# Changing a minibinder against ribosomal protein bL17

The target was bacterial large ribosomal subunit protein bL17.

Target sequence: MRHRVYGKKLGRNTAQRRALRLALASALLEHERIETTQAKAQFVRNYVESLITTAKRGLAHPDPARAVHARRIAASRLNNNRELVGKLFDTLAPRYEARSGGYTRIIKVGPRHGDAAEMVLLELVDRGVNPAGAEGDAGSTPQRRLPRLPGLRGS

Starting binder sequence: QHDPDEGLDEEFIIDLLSLIENMDFQMRFEMIEEMREEFLAMAQTQKKRELIERLADRWLEEVEEEEEAAAQ

A model of the two together, with the target as the first chain:
Amino acid sequence: MRHRVYGKKLGRNTAQRRALRLALASALLEHERIETTQAKAQFVRNYVESLITTAKRGLAHPDPARAVHARRIAASRLNNNRELVGKLFDTLAPRYEARSGGYTRIIKVGPRHGDAAEMVLLELVDRGVNPAGAEGDAGSTPQRRLPRLPGLRGS
Amino acid sequence: QHDPDEGLDEEFIIDLLSLIENMDFQMRFEMIEEMREEFLAMAQTQKKRELIERLADRWLEEVEEEEEAAAQ
Repeated sequence: MRHRVYGKKLGRNTAQRRALRLALASALLEHERIETTQAKAQFVRNYVESLITTAKRGLAHPDPARAVHARRIAASRLNNNRELVGKLFDTLAPRYEARSGGYTRIIKVGPRHGDAAEMVLLELVDRGVNPAGAEGDAGSTPQRRLPRLPGLRGS
Repeated sequence: QHDPDEGLDEEFIIDLLSLIENMDFQMRFEMIEEMREEFLAMAQTQKKRELIERLADRWLEEVEEEEEAAAQ
């Protein structure tokens, strides 16, 4: 009985949140860099990082059945988009094999023209340009996995 | 080794659940419910389904407790 209260909340907006999550995650995995609001970037970044880690752990496990199950989880999360699941396992997971997290970064862009929403770039790290030196935070902060706002003054 | 649920073991399930712990409470609830259904669809033995249900119930309860504590 203890879960009735939260279950009602979930029922009211779960489908909308799932659709948003799918759209943002799919776009990020496909394009590896998207411009979106800061709120949407924060909403989806941990989700996408969990997908990458899921793929990494599935592929690294000595039992090949683990990779099969990890692919099923990723497929369910990506609405059975076989191309994105394939990219996740064949390209992205190997790319981040040496990282222990922090596969995304958020770069502040500024207000959007129409509604002044705070816009950011949400991108995958190590896209083939300055992967380890993904600007300042990766090399100069004590935590390389933390979300970042790159627009800091004071270099 | 002739376990039809080979690879869908408790370690795998717990590892996946651990990945959502840094998400906000609403997303953690949504992900646990999604993972419960995903794992149940993959499980081929009643023993495994019972394990999945127990783990999901425990994790939903833990998220609820954390949310209540944070709200105070």

All structures and binding effects described here were predicted computationally and are not experimental findings.

## Design 1: L60A

The predicted verdict on L60A was an improved binder. In binder helix 3, Leu60 had made no lasting target contact, whereas Ala60 grazed target Tyr6. Binder Glu33 replaced Phe29 against target Leu10, and binder Glu34 gained a salt bridge to target Arg18. The benefit may have come from this adjustment of helix 2 rather than from alanine itself. This design became the template, the running best on which further changes were made.

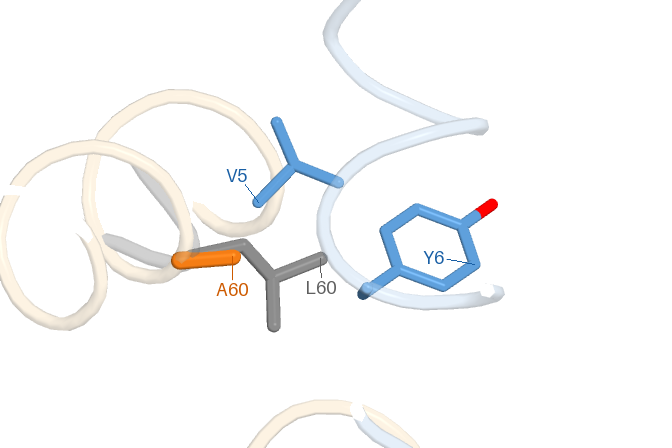
L60A beside target Val5 and Tyr6, with the old side chain gray, the new one orange and target residues blue. Here and below, any dashes link polar atoms that lie close in one sampled model; the text counts only contacts that most of the models share.

## Design 2: F29Y

With F29Y, predicted recognition of the target improved over the template. In binder helix 2, Phe29 and Tyr29 both rested against target Lys9. Tyrosine adds a hydroxyl, but no new hydrogen bond appeared, so the contacts left the gain unexplained. The change was kept.

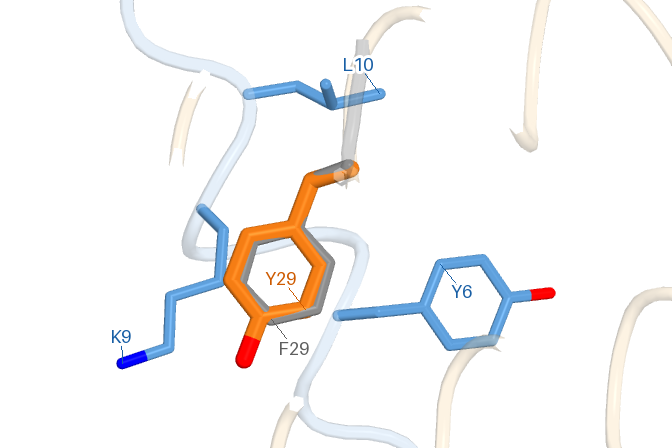
F29Y with target Tyr6, Lys9 and Leu10.

## Design 3: Q26H

As a result of Q26H, much predicted affinity was lost. Gln26, in binder helix 2, had hydrogen-bonded to the backbone of target Lys9 and lain against Arg17. With histidine, the binder could not be placed reliably. Perhaps the rigid ring could not reproduce the reach of glutamine's flexible amide. The template kept Gln26.

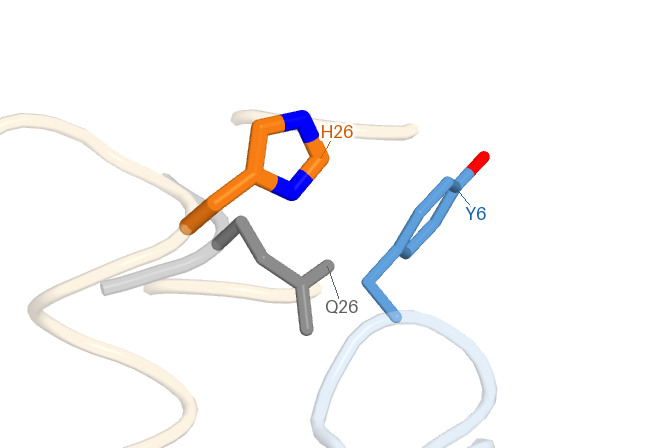
Q26H near target Tyr6, with the old binder superimposed on the new pose.

## Design 4: G7E + D57E

G7E + D57E was likely a major setback for modelled binding. Binder loop residue Gly7 had made a backbone hydrogen bond to target Arg66, while Asp57 in helix 3 had only brushed target Tyr6. The new binding arrangement was uncertain. Losing glycine's flexibility may have mattered, but neither change was tested alone, and neither was kept.

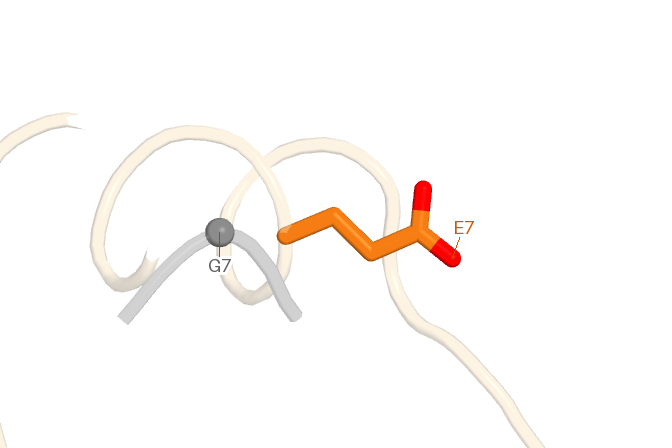
G7E, with the old binder overlaid on the new pose and no target residue close enough to draw.

## Design 5: D24E

On a quick pass, D24E seemed binding-neutral in the prediction. At this binder loop position, aspartate and glutamate both formed a salt bridge with target Arg17, suggesting that the pairing tolerated an extra methylene group. The template was unchanged.

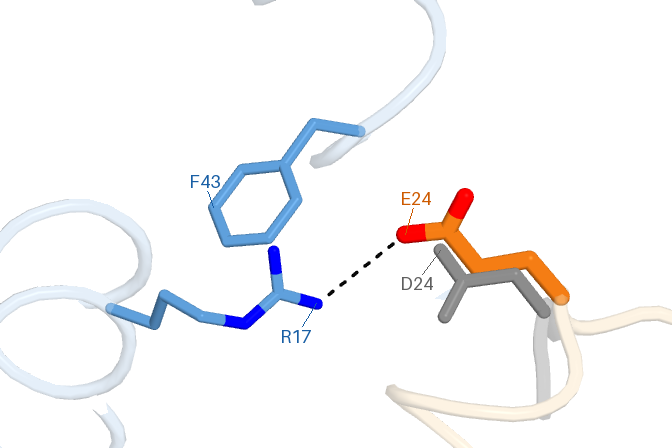
D24E with target Arg17 and Phe43.

## Design 6: L16E + R28Q

For L16E + R28Q, the computed verdict was a better binder. Leu16, in binder helix 1, had lain against target Thr54. Glu16 preserved that contact, added a hydrogen bond to it and reached target Ile73. Position 28 in helix 2 had no persistent contact before or after.

Binder Phe12 also met target Ile73 as binder Glu38 and Phe39 left it, and binder Asp15 gained a backbone hydrogen bond to target Arg57. Glutamate plausibly suited this partly polar patch by offering both a carbon stem and a hydrogen-bond acceptor, although its effect was not isolated. Both changes entered the template.

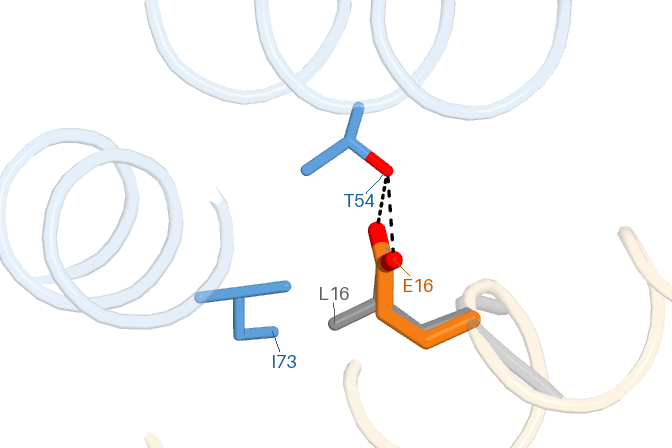
L16E with target Thr54 and Ile73.

## Design 7: G7A + E30D

In the G7A + E30D variant, modelled recognition was about equal to the template's. Binder Ala7 kept the backbone bond to target Arg66 and added contact with Ala65. In helix 2, Glu30 had touched target Thr14 and formed salt bridges with Arg17 and Arg21, whereas the shorter Asp30 reached only Arg17.

Binder Glu6 escaped the like charge of target Asp63 but lost its backbone bond to His69, and binder Glu11 lost its bridge to target Arg66. Gains and losses may have cancelled. Neither change was kept.

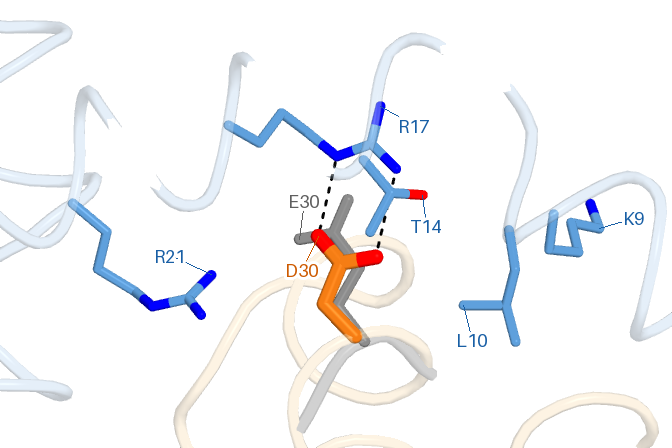
E30D with target Lys9, Leu10, Thr14, Arg17 and Arg21.

## Design 8: F12E + M42H

With F12E + M42H, computed affinity fell sharply. Binder Phe12 in helix 1 had covered target Arg66, His69 and Ile73, and Met42 in helix 2 had covered target His69, Arg72 and Ile73. No dependable complex emerged afterward. Making both side chains polar probably disrupted a shared hydrophobic patch, though their separate roles remained unknown. The pair was discarded.

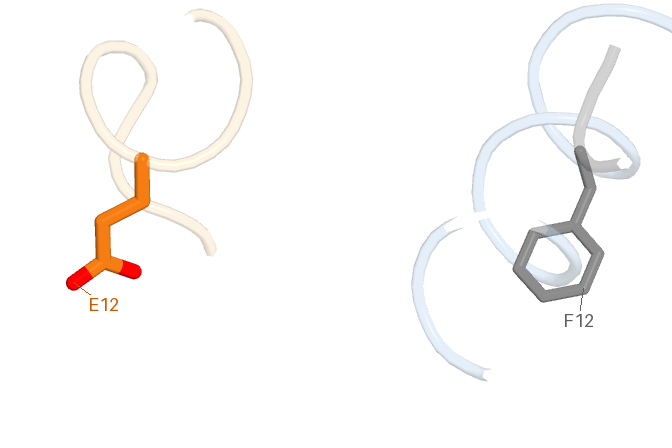
F12E, with the old binder superimposed on the new pose and no target residue within drawing range.

## Design 9: I14V + K48I + E66A

I14V + K48I + E66A was likely an improvement in predicted binding. Binder position 14 lay in helix 1, and positions 48 and 66 in helix 3. None engaged the target consistently before or after, so the contacts offered no explanation, and no single change could be credited. All three joined the template.

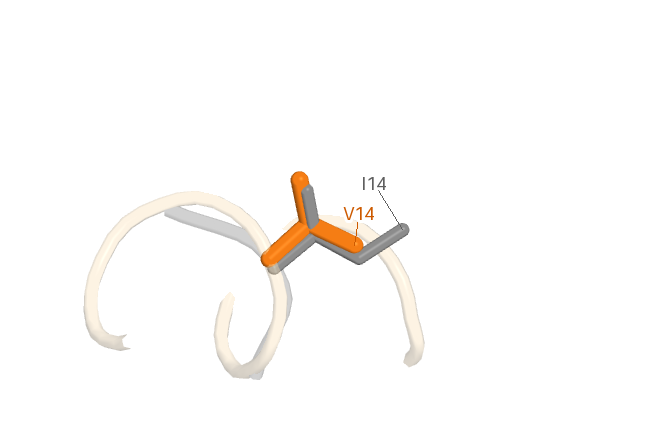
I14V, with no target residue near enough to show.

## Design 10: E6W + E34F

At a glance, E6W + E34F seemed to hurt predicted binding badly. In the binder loop, Trp6 removed the charge conflict between Glu6 and target Asp63 while retaining contacts with target Ala65 and His69. In helix 2, Glu34 had formed salt bridges with target Arg18 and Arg21, but Phe34 lay against target Arg77 instead.

The binder shifted: its Glu16 gained a bridge to target Arg77 but left Ile73, its Gly7 lost target Arg66, and its Met27 lost target Arg21. Removing an acid from the arginine pair was a plausible cause, though the bulky tryptophan could have contributed. Both changes were dropped.

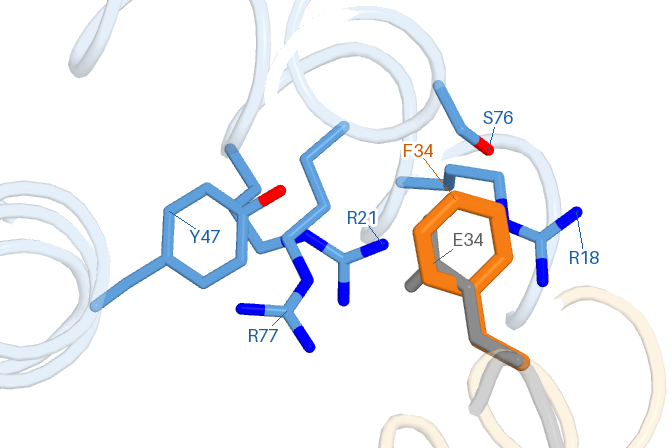
E34F with target Arg18, Arg21, Tyr47, Ser76 and Arg77.

## Design 11: G7Q + E30Y

The modelled verdict on G7Q + E30Y was a severely impaired binder. Binder Gly7 had bonded through its backbone to target Arg66, and binder Glu30 had touched target Leu10 and paired with Arg17 and Arg21. The variant had no trustworthy placement. A large, neutral tyrosine could not replace those salt bridges, but the loop change may also have been costly. The template stood.

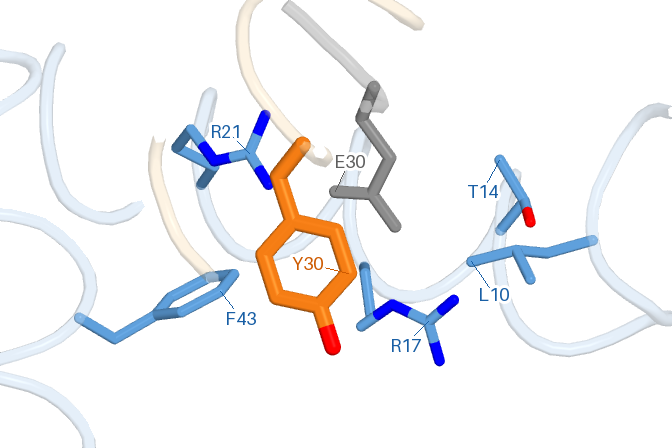
E30Y with target Leu10, Thr14, Arg17, Arg21 and Phe43.

## Design 12: I32V

With I32V, predicted recognition roughly matched the template's. Ile32 in binder helix 2 had only skimmed target Tyr6, and the smaller valine made no regular contact. Binder Ala60 also left Tyr6, while binder Asn22 settled against target Asn46. The deleted methyl group appeared to matter little. The template retained Ile32.

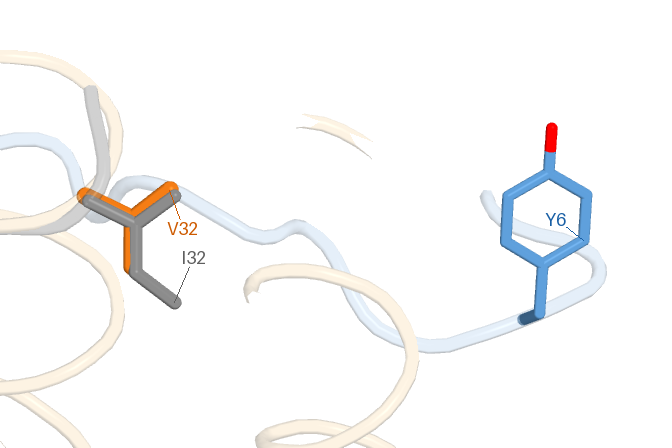
I32V beside target Tyr6.

## Design 13: F12Y

As a result of F12Y, modelled affinity was essentially neither gained nor lost. Binder Tyr12 covered target Arg66, His69 and Ile73 as phenylalanine had, although binder Glu16 lost contact with Ile73. The shared aromatic ring probably supplied what this patch needed. Phe12 stayed.

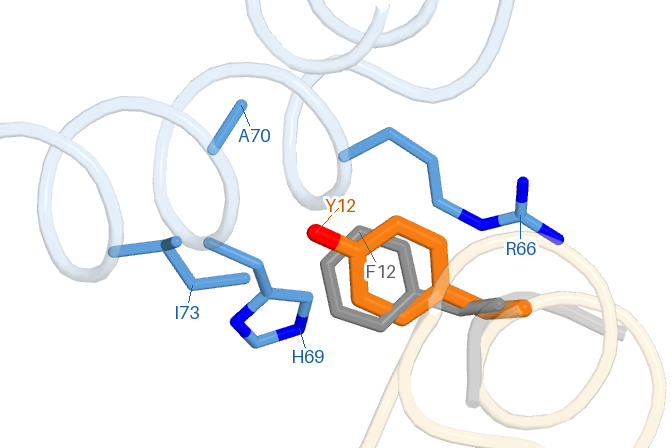
F12Y with target Arg66, His69, Ala70 and Ile73.

## Design 14: A56S

A56S was likely a large setback for computed binding. Ala56 in binder helix 3 had made glancing contact with target Tyr6, which serine did not maintain. The binder moved, and its Glu6 and Gly7 lost their backbone bonds to target His69 and Arg66. Its Leu8 now met target Asp63 and Arg66, and its Phe12 met target Ala70. Serine, more polar and less helix-favoring than alanine, may have disturbed the binder's own packing. It was not kept.

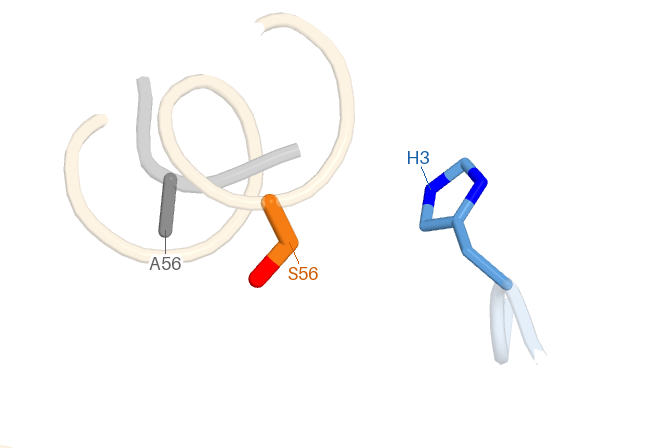
A56S near target His3, with the old binder overlaid on the new pose.

## Design 15: Y29G

On a quick reading, Y29G seemed neutral for predicted binding. Binder Tyr29 had rested on target Tyr6 and Lys9, whereas glycine merely brushed Tyr6 and Leu10. Binder Gln26 and Glu67 also lost their bonds to target Lys9. The contacts did not explain why these losses cost so little, given the earlier gain from F29Y. Tyr29 remained in the template.

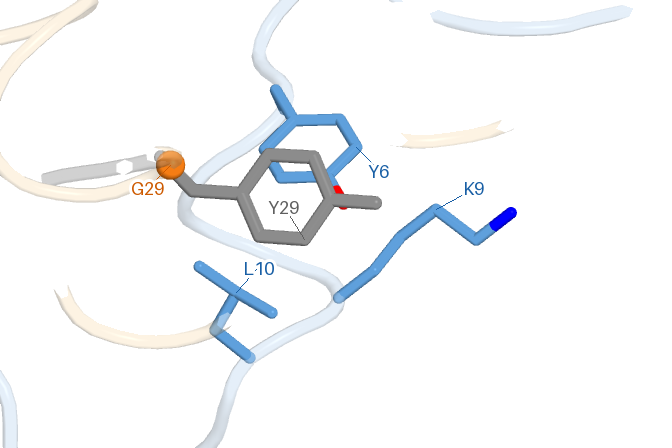
Y29G with target Tyr6, Lys9 and Leu10.

## Design 16: A60L

For A60L, the predicted verdict was an equivalent binder. Restoring leucine removed this binder position's contact with target Tyr6, and binder Gln26 lost its bond to the backbone of target Lys9. Alanine's earlier advantage therefore seemed to depend on the surrounding sequence. The template kept Ala60.

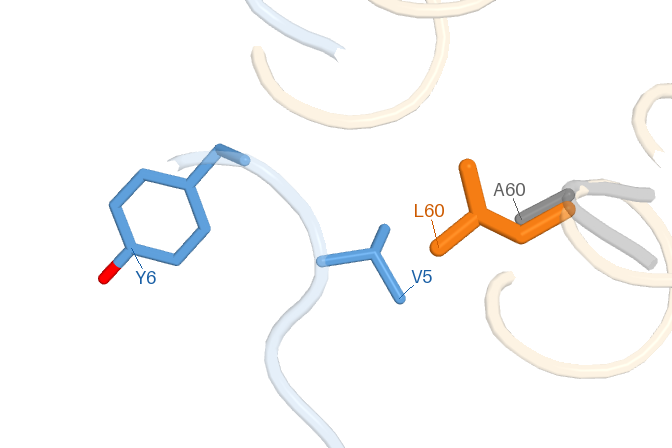
A60L with target Val5 and Tyr6.

## Design 17: Y29F + A60E

In the Y29F + A60E variant, computed recognition was about level with the template's. Binder Phe29 gave up tyrosine's contacts with target Tyr6 and Lys9 and only grazed Leu10, while binder Glu60 lay against Tyr6 as alanine had. The bonds from binder Gln26 and Glu67 to target Lys9 disappeared again, suggesting that they were dispensable. Neither change was adopted.

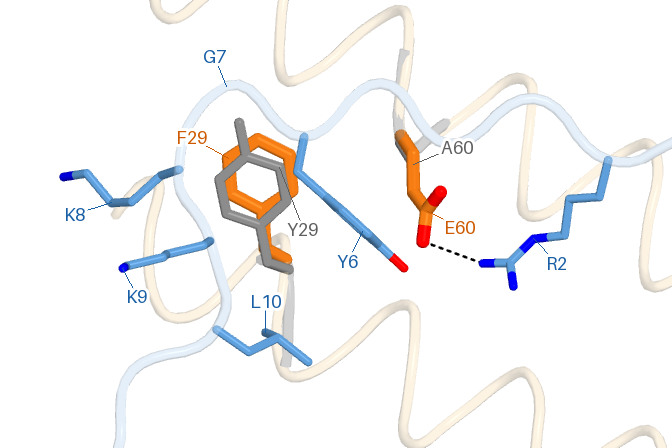
Y29F + A60E with target Arg2, Tyr6, Gly7, Lys8, Lys9 and Leu10.

## Design 18: D9G

As a result of D9G, a great deal of predicted affinity was lost. Binder loop residue Asp9 had formed a salt bridge with target Arg66, whereas glycine scarcely reached target His69. The binder shifted much as with A56S, gaining contacts through Leu8 and Phe12 but losing the backbone bonds from Glu6 and Gly7. Lost charge and added flexibility may together have unsettled the loop. The change was rejected.

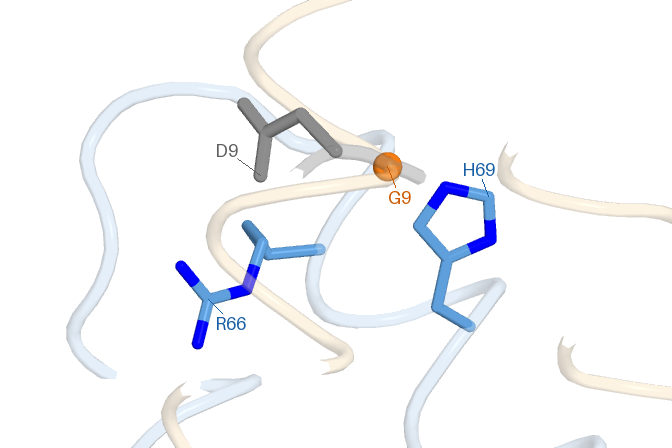
D9G with target Arg66 and His69.

## The final design and what the target favored

Design 9 was the best overall, with predicted binding far better than that of the starting binder. It carried I14V + L16E + R28Q + F29Y + K48I + L60A + E66A.

Final binder sequence: QHDPDEGLDEEFIVDELSLIENMDFQMQYEMIEEMREEFLAMAQTQKIRELIERLADRWAEEVEEAEEAAAQ

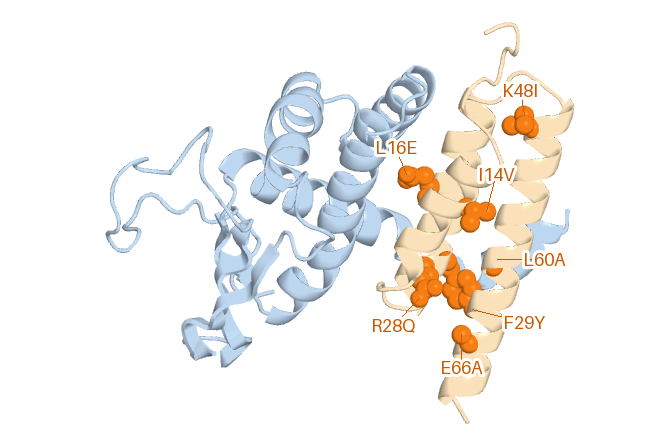
The final complex, with the target pale blue, the binder pale orange and side chains that differ from the start shown as orange spheres.

The predictions favored acidic side chains facing this target's arginines: binder Asp9 and Glu11 at Arg66, Glu30 at Arg17 and Arg21, Glu34 at Arg18 and Arg21, and Glu38 at Arg77. The evidence was clearest for Asp9, since positions 30 and 34 were changed only alongside others, and 11 and 38 were never varied.

Around target His69 and Ile73, the favored binder had an aromatic ring at position 12 and hydrophobic Met42, with Glu16 hydrogen-bonding to target Thr54. Glutamine was preferred to histidine at binder position 26, and alanine to serine at 56. Position 24 accepted either acid, and positions 29, 32 and 60 were tolerant in the final template.

The predictions argued against replacing arginine-facing acids with glycine or aromatic rings, and against making positions 12 and 42 polar together. They also suggested caution with long side chains at binder position 7, although these were tried only in paired changes.